# Side-chain swaps in a nanobody against a Gcp-like protein

The target was a Gcp-like domain-containing protein from Candidatus Gottesmanbacteria.

Target sequence: MILYLDTAKRDEVKVSLKSAEGQVREKTAERGFSSQALLGVIEDLLGEAGVKISDLKGIEFFRGPGSYTGLKVGATVANTLGWFLKIPVNGQKNKIVLPDYE

Starting nanobody, numbered sequentially rather than by an antibody scheme: QVQLVESGGGLVQPGGSLRLSCAASGFTISDYRMGWYRQAPGKQRELVARFLSFGRTYYADSVKGRFTISGDNAKNTVYLQMNSLKPEDTAVYYCNAYEKFSLLFPGDPPYWGQGTQVTVSS

Predicted structure:
């Protein structure tokens, strides 16, 4: 199971769960401009889908283009979870993945 | 010491209403994600309603517009108002709580009540 985060827009966040067979569930929520807010939406998605945090094999986040503040939050949350769970972020192991601000 | 005690279940005719209560002790409900599940005989337990982040609420499609989750922090109690009840709503209803962010990070396991039976029959 892969967790996908898209925080490029100021007005909304999109989080989704994907398996080898395709997308399992997606959640769009009104803007999340803090890491706490994004973590809440992620938790809501996992709880609704009945997916355990240990089922995640990787995290992906949209690197840009988009809102500077939104991309920063998405990258921060993705890298923090990836480090804590010891799983790849955007396919990168043991490496912080930066947003593409340009 | 942590307890969730459901009440308000019973037998009701189709189209009727019931209000379930879940009284919590040993923790403060505002620190938790409170929700309601149900399990019909021979079926898997399903999420019916839950408080979500940012004051949002989740409802299963089968109950949208008929069921309402609410809370009273002063009484440390969560409610499920069930209107326009149908025979397919017959199930044991469980109150559930997990600490905010405990699905993402190590913490206490979720708490469950004992369940209250709701039976809708003509």
């Amino acid at each position: 199971m892969i967790l996908y985060l898209d925080t490029a827009k100021r007005d909304e966040v999109k989080v989704s769960l994907k398996s080898a067979e395709g997308q399992v569930r997606e959640k769009t929520a009104e803007r999340g401009f803090s890491s706490q807010a994004l973590l809440g939406v992620i938790e809501d998605l996992l709880g609704e889908a009945g997916v355990k945090i240990s089922d995640l094999k990787g995290i992906e986040f949209f690197r840009g283009p988009g809102s500077y503040t939104g991309l920063k939050v998405g990258a921060t949350v993705a890298n923090t979870l990836g480090w804590f769970l010891k799983i790849p972020v955007n396919g990168q192991k043991n490496k912080i993945v930066l947003p593409d601000y340009e | 010491q942590v307890q969730l005690v459901e009440s308000g279940g019973g037998l009701v005719q189709p189209g009727g209403s019931l209000r379930l209560s879940c009284a919590a002790s040993g923790f403060t409900i505002s620190d938790y994600r409170m929700g309601w599940y149900r399990q019909a005989p021979g079926k898997q337990r399903e999420l019916v309603a839950r408080f979500l982040s940012f004051g949002r609420t989740y409802y299963a499609d089968s109950v949208k517009g008929r069921f309402t989750i609410s809370g009273d922090n002063a009484k440390n109690t969560v409610y499920l108002q069930m209107n326009s009840l149908k025979p397919e709503d017959t199930a044991v209803y469980y109150c559930n709580a997990y600490e905010k962010f405990s699905l993402l990070f190590p913490g206490d396991p979720p708490y469950w009540g004992q369940g209250t039976q709701v039976t809708v029959s003509s």

All structures and outcomes here are computed predictions, and none was measured in an experiment.

## R to S at position 56

Swapping R to S at position 56, in the nanobody's CDR2 loop, was predicted to be neutral. Neither version settled into a reliable pose, so there were no contacts to compare. The starting sequence remained the working design.

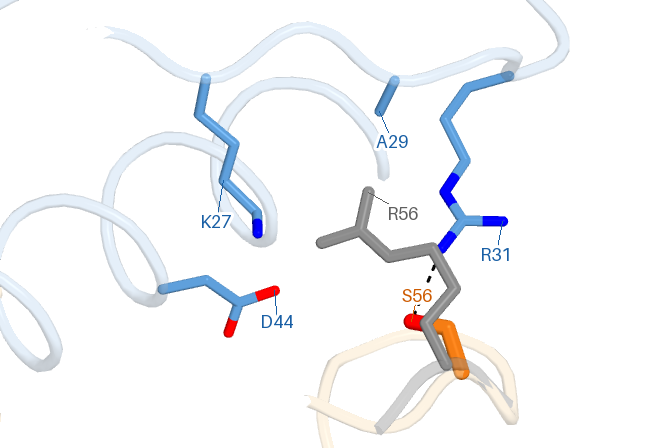
R to S at position 56, with the old side chain gray, the new one orange and target K27, A29, R31 and D44 blue. Here and below, any dashes link polar atoms that lie close in one sampled model; some don't hold up in repeat predictions, and the text doesn't count them.

## S to K at position 53

The mutant with S to K at position 53, also in CDR2, was a poorer predicted binder and was dropped. Its placement was uncertain too, leaving the result unexplained.

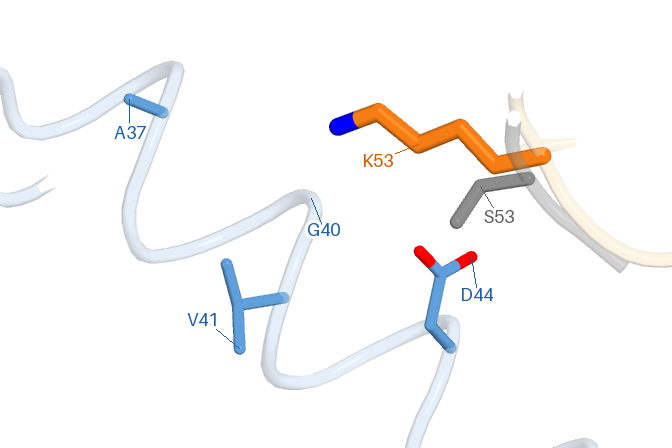
S to K at position 53, the old binder overlaid on the new pose, with target G40, V41 and D44.

## L to Y at position 104

In CDR3, L to Y at position 104 was predicted to impair binding. No trustworthy pose emerged to show why, and leucine stayed.

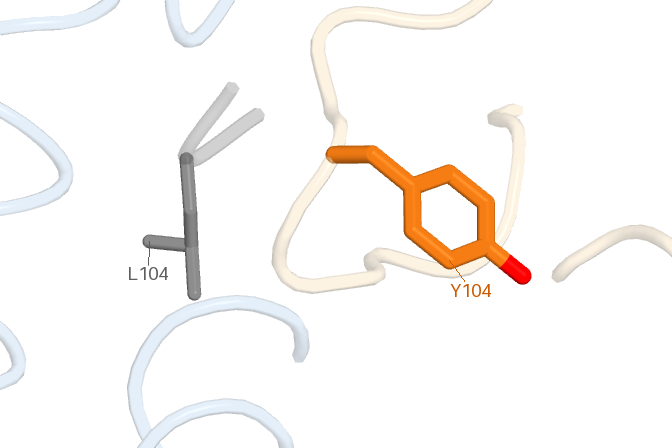
L to Y at position 104, the old binder overlaid on the new pose, with no target residue near enough to draw.

## L to I at position 104

Changing L to I at position 104 was predicted to be beneficial. The nanobody now had a credible pose, with I104 nestled against target L39, I42, E43 and I53. Isoleucine is the same size as leucine but branches nearer the backbone, so shape probably mattered on this largely hydrophobic patch. This mutant became the working design.

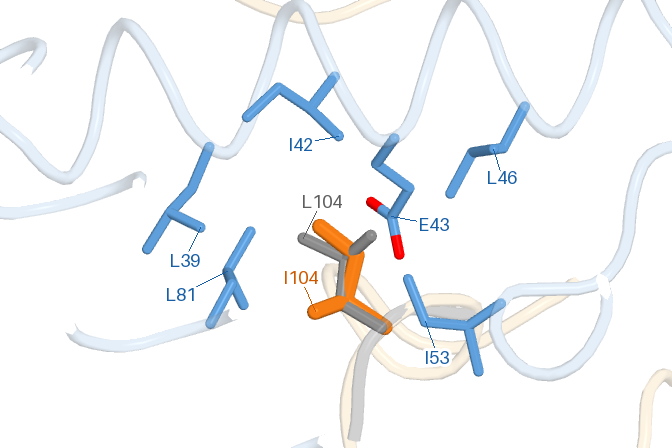
L to I at position 104, with target L39, I42, E43 and I53.

## F to Y at position 105

Next door, F to Y at position 105 was predicted to be harmful and was set aside. F105 had rested on target L39, L81 and F84, while the mutant had no dependable pose. A hydroxyl may be costly to bury among such nonpolar side chains.

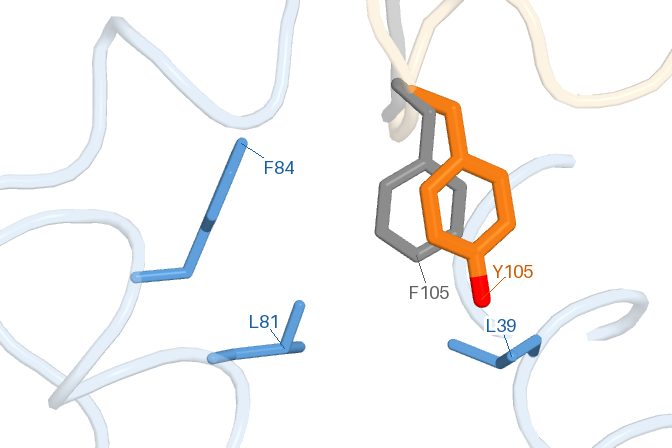
F to Y at position 105, with target L39, L81 and F84.

## S to G at position 53

Going from S to G at position 53 gave a poorer predicted binder, so serine stayed. S53 had lain against target G40 and hydrogen-bonded to target D44 through both backbone and side chain. The mutant's pose was uncertain, perhaps because glycine lacks the hydroxyl.

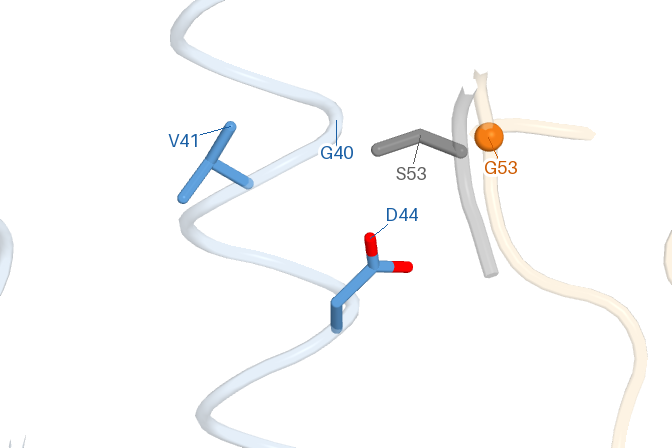
S to G at position 53, with target G40, V41 and D44.

## I to V at position 104

Trimming I to V at position 104 was predicted to be strongly deleterious. The pose that put I104 against target L39, I42, E43 and I53 was no longer well defined. Valine keeps the branching but is a carbon short, suggesting that the site needed both isoleucine's shape and its reach. I104 stayed.

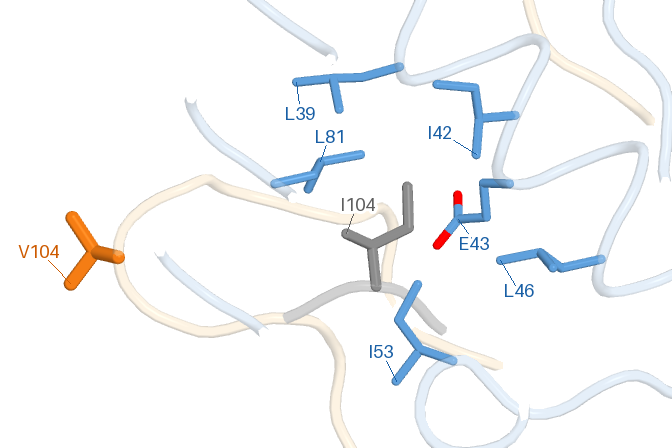
I to V at position 104, the mutant overlaid on the earlier pose, with target L39, I42, E43 and I53.

## L to S at position 103

The swap of L to S at position 103 was predicted to impair binding severely and was rejected. L103 had leaned on target E43 and made a backbone hydrogen bond to it, but the mutant could not be placed reliably. Serine could offer the same backbone bond, so the missing nonpolar bulk was the likelier problem.

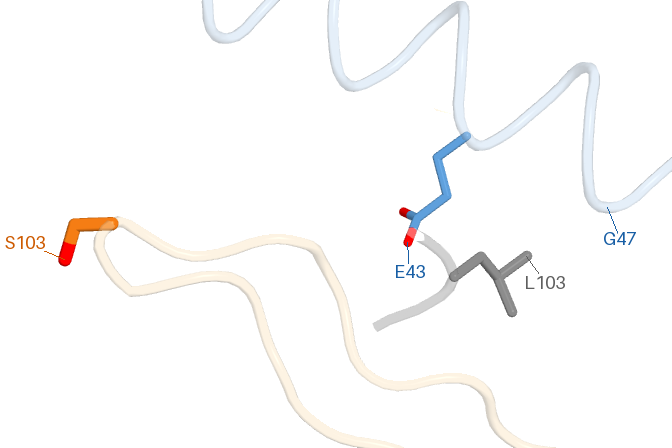
L to S at position 103, the mutant overlaid on the earlier pose, with target E43 and G47.

## S to I at position 53

With S to I at position 53, the mutant was a much poorer predicted binder and was discarded. No convincing pose replaced the one in which S53 met target G40 and D44. Like lysine and glycine, isoleucine lacks a hydroxyl, and its bulk may also have crowded the target helix.

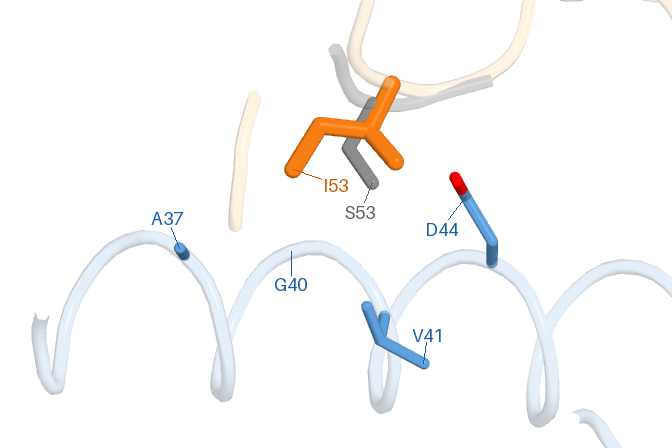
S to I at position 53, with target A37, G40, V41 and D44.

## L to G at position 52

In CDR2, L to G at position 52 was predicted to be highly beneficial. L52 had pressed against target D44, which G52 only grazed. Removing a greasy side chain from beside a carboxylate may have helped, or glycine may have let the loop settle better. The working design now carried G52 and I104.

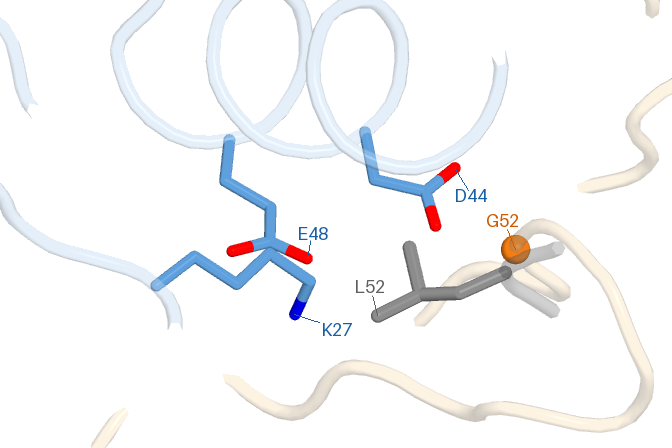
L to G at position 52, with target K27, D44 and E48.

## R to S at position 56, in the new background

This time, R to S at position 56 was predicted to be harmful. R56 had formed a salt bridge with target D44, though it also sat near the target's positively charged K27 and R31. S56 hardly reached D44, and a new bridge from nanobody R33 to target E43 apparently did not compensate. The earlier neutral result may reflect the lack of a settled pose then. Arginine was retained.

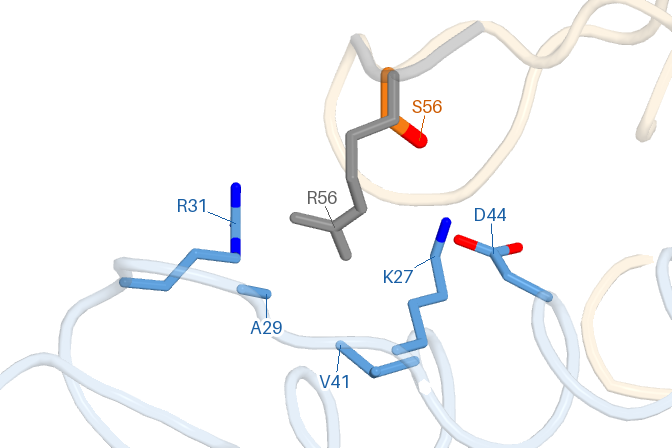
R to S at position 56, with target K27, R31 and D44.

## F to N at position 101

Back in CDR3, F to N at position 101 was predicted to be very harmful and was dropped. N101 kept the backbone hydrogen bond to target E43 but lost the ring's packing on target Q36 and L39. Nanobody F105 also left L39, and nanobody Y58 shifted from target E48 to K27 and D44. A small polar amide seemed a poor substitute for the nonpolar ring.

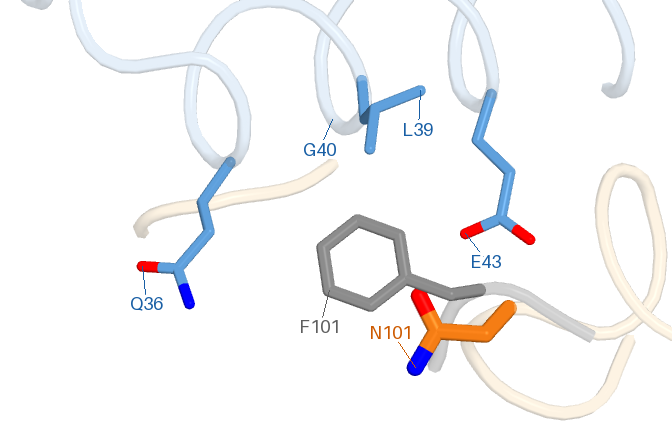
F to N at position 101, with target Q36, L39 and E43.

## P to D at position 106

The P to D swap at position 106 was predicted to be strongly deleterious, so proline stayed. P106 had sat against target F84, whereas the mutant's pose was unresolved. Aspartate probably suited that aromatic neighbor poorly, and it lacks proline's backbone rigidity.

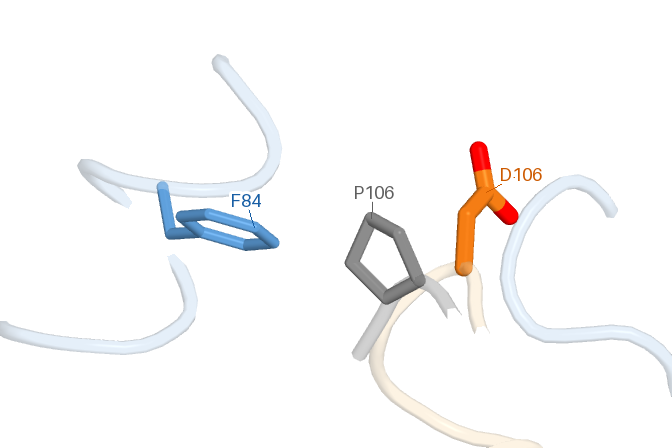
P to D at position 106, with target F84.

## P to Y at position 106

Changing P to Y at position 106 also made a far poorer predicted binder and was rejected. Tyrosine could in principle stack on target F84, but no reliable pose appeared. Together, the two swaps suggested a need for proline's compact shape or its restraint on the loop.

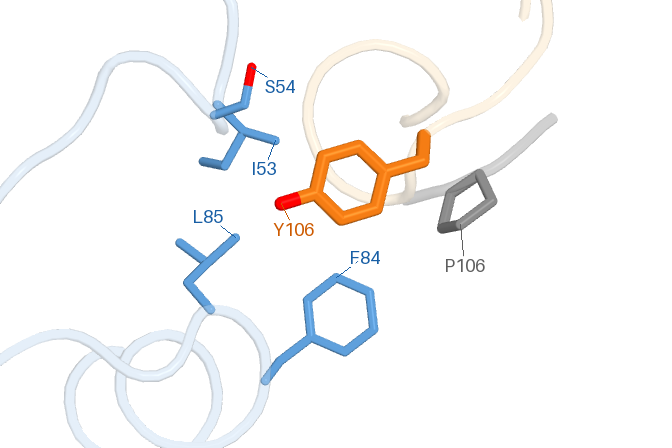
P to Y at position 106, with target I53, F84 and L85.

## F to Y at position 101

Swapping F to Y at position 101 was predicted to impair binding sharply. Y101 still touched target L39 and kept the backbone bond to target E43, while a hydrogen bond to the backbone of target Q36 replaced packing on that residue. Nanobody R33 gained a salt bridge to E43, and nanobody Y58 gained contacts with target K27 and D44. These contacts do not readily explain the drop, though both replacements for F101 added polarity and gave up packing on Q36. Phenylalanine stayed.

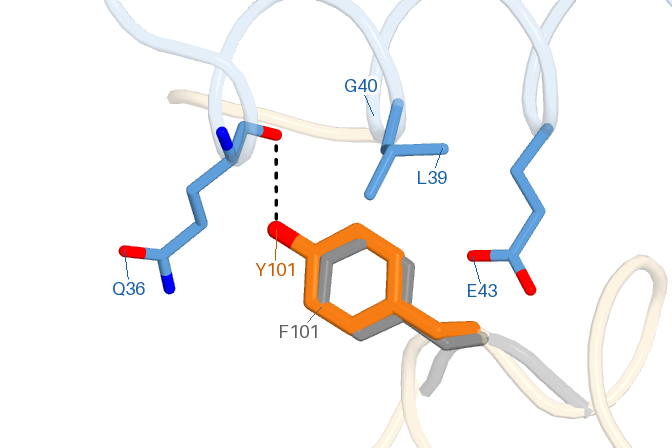
F to Y at position 101, with target Q36, L39 and E43.

## F to E at position 54

In CDR2, F to E at position 54 was predicted to improve binding. F54 had rested on target R31 and A37, which E54 only brushed. A negative charge may suit the surroundings of R31, although no salt bridge appeared. Nanobody R56 also no longer sat near target K27, but that had happened with both swaps at position 101 too, so it was unlikely to be the whole reason. E54 joined the working design.

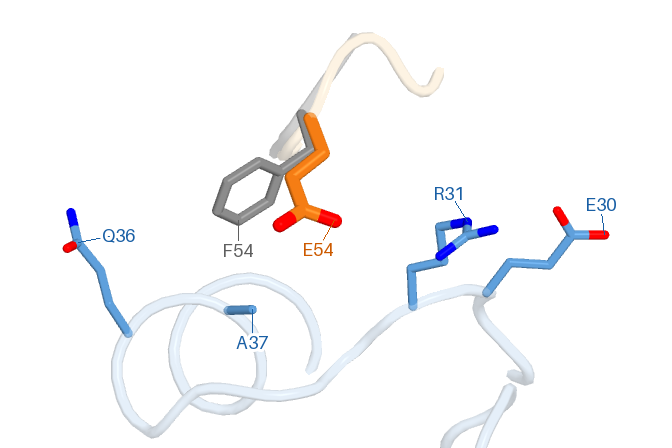
F to E at position 54, with target E30, R31, Q36 and A37.

## S to D at position 102

In CDR3, S to D at position 102 was predicted to be highly deleterious and was not kept. S102 had made a backbone hydrogen bond to target E43, and the mutant lacked a dependable pose. Repulsion between the two carboxylates was a plausible cause.

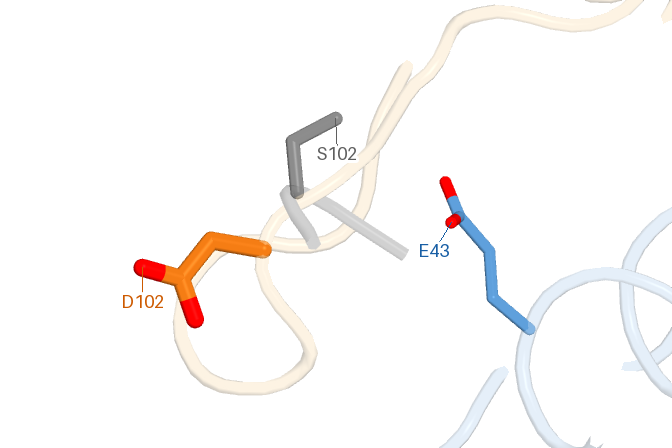
S to D at position 102, with target E43.

## The resulting design

The best design combined L to G at position 52, F to E at position 54 and L to I at position 104. It was a far better predicted binder than the start, with a modelled interface of moderate confidence.

Final sequence: QVQLVESGGGLVQPGGSLRLSCAASGFTISDYRMGWYRQAPGKQRELVARFGSEGRTYYADSVKGRFTISGDNAKNTVYLQMNSLKPEDTAVYYCNAYEKFSLIFPGDPPYWGQGTQVTVSS

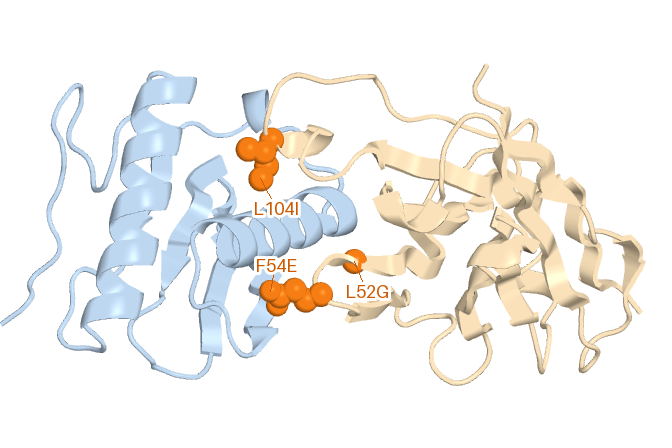
The final complex, with the target pale blue, the nanobody pale orange and side chains that differ from the start as orange spheres.

## What the predictions favor

In the models, CDR3 carried much of the interface. The predictions favored closely fitted nonpolar side chains: F101 on target Q36 and L39, L103 on E43, I104 on L39, I42 and E43, F105 on L39, L81 and F84, and P106 on F84. The backbone of nanobody positions 101 to 103 hydrogen-bonded to target E43.

In CDR2, they favored a small hydroxyl at position 53 to bond with target D44, glycine over leucine at 52, glutamate over phenylalanine at 54, and arginine over serine at 56. Nanobody L47 and Y58 also touched target E48, and Y98 touched target E43, but these positions were never varied.

The predictions argued against adding polar groups to the nonpolar CDR3 contacts, placing an acid at position 102 beside target E43, or replacing the nanobody's S53 or P106. Even conservative swaps, such as F to Y at position 101 or 105 and I to V at position 104, were predicted to weaken binding.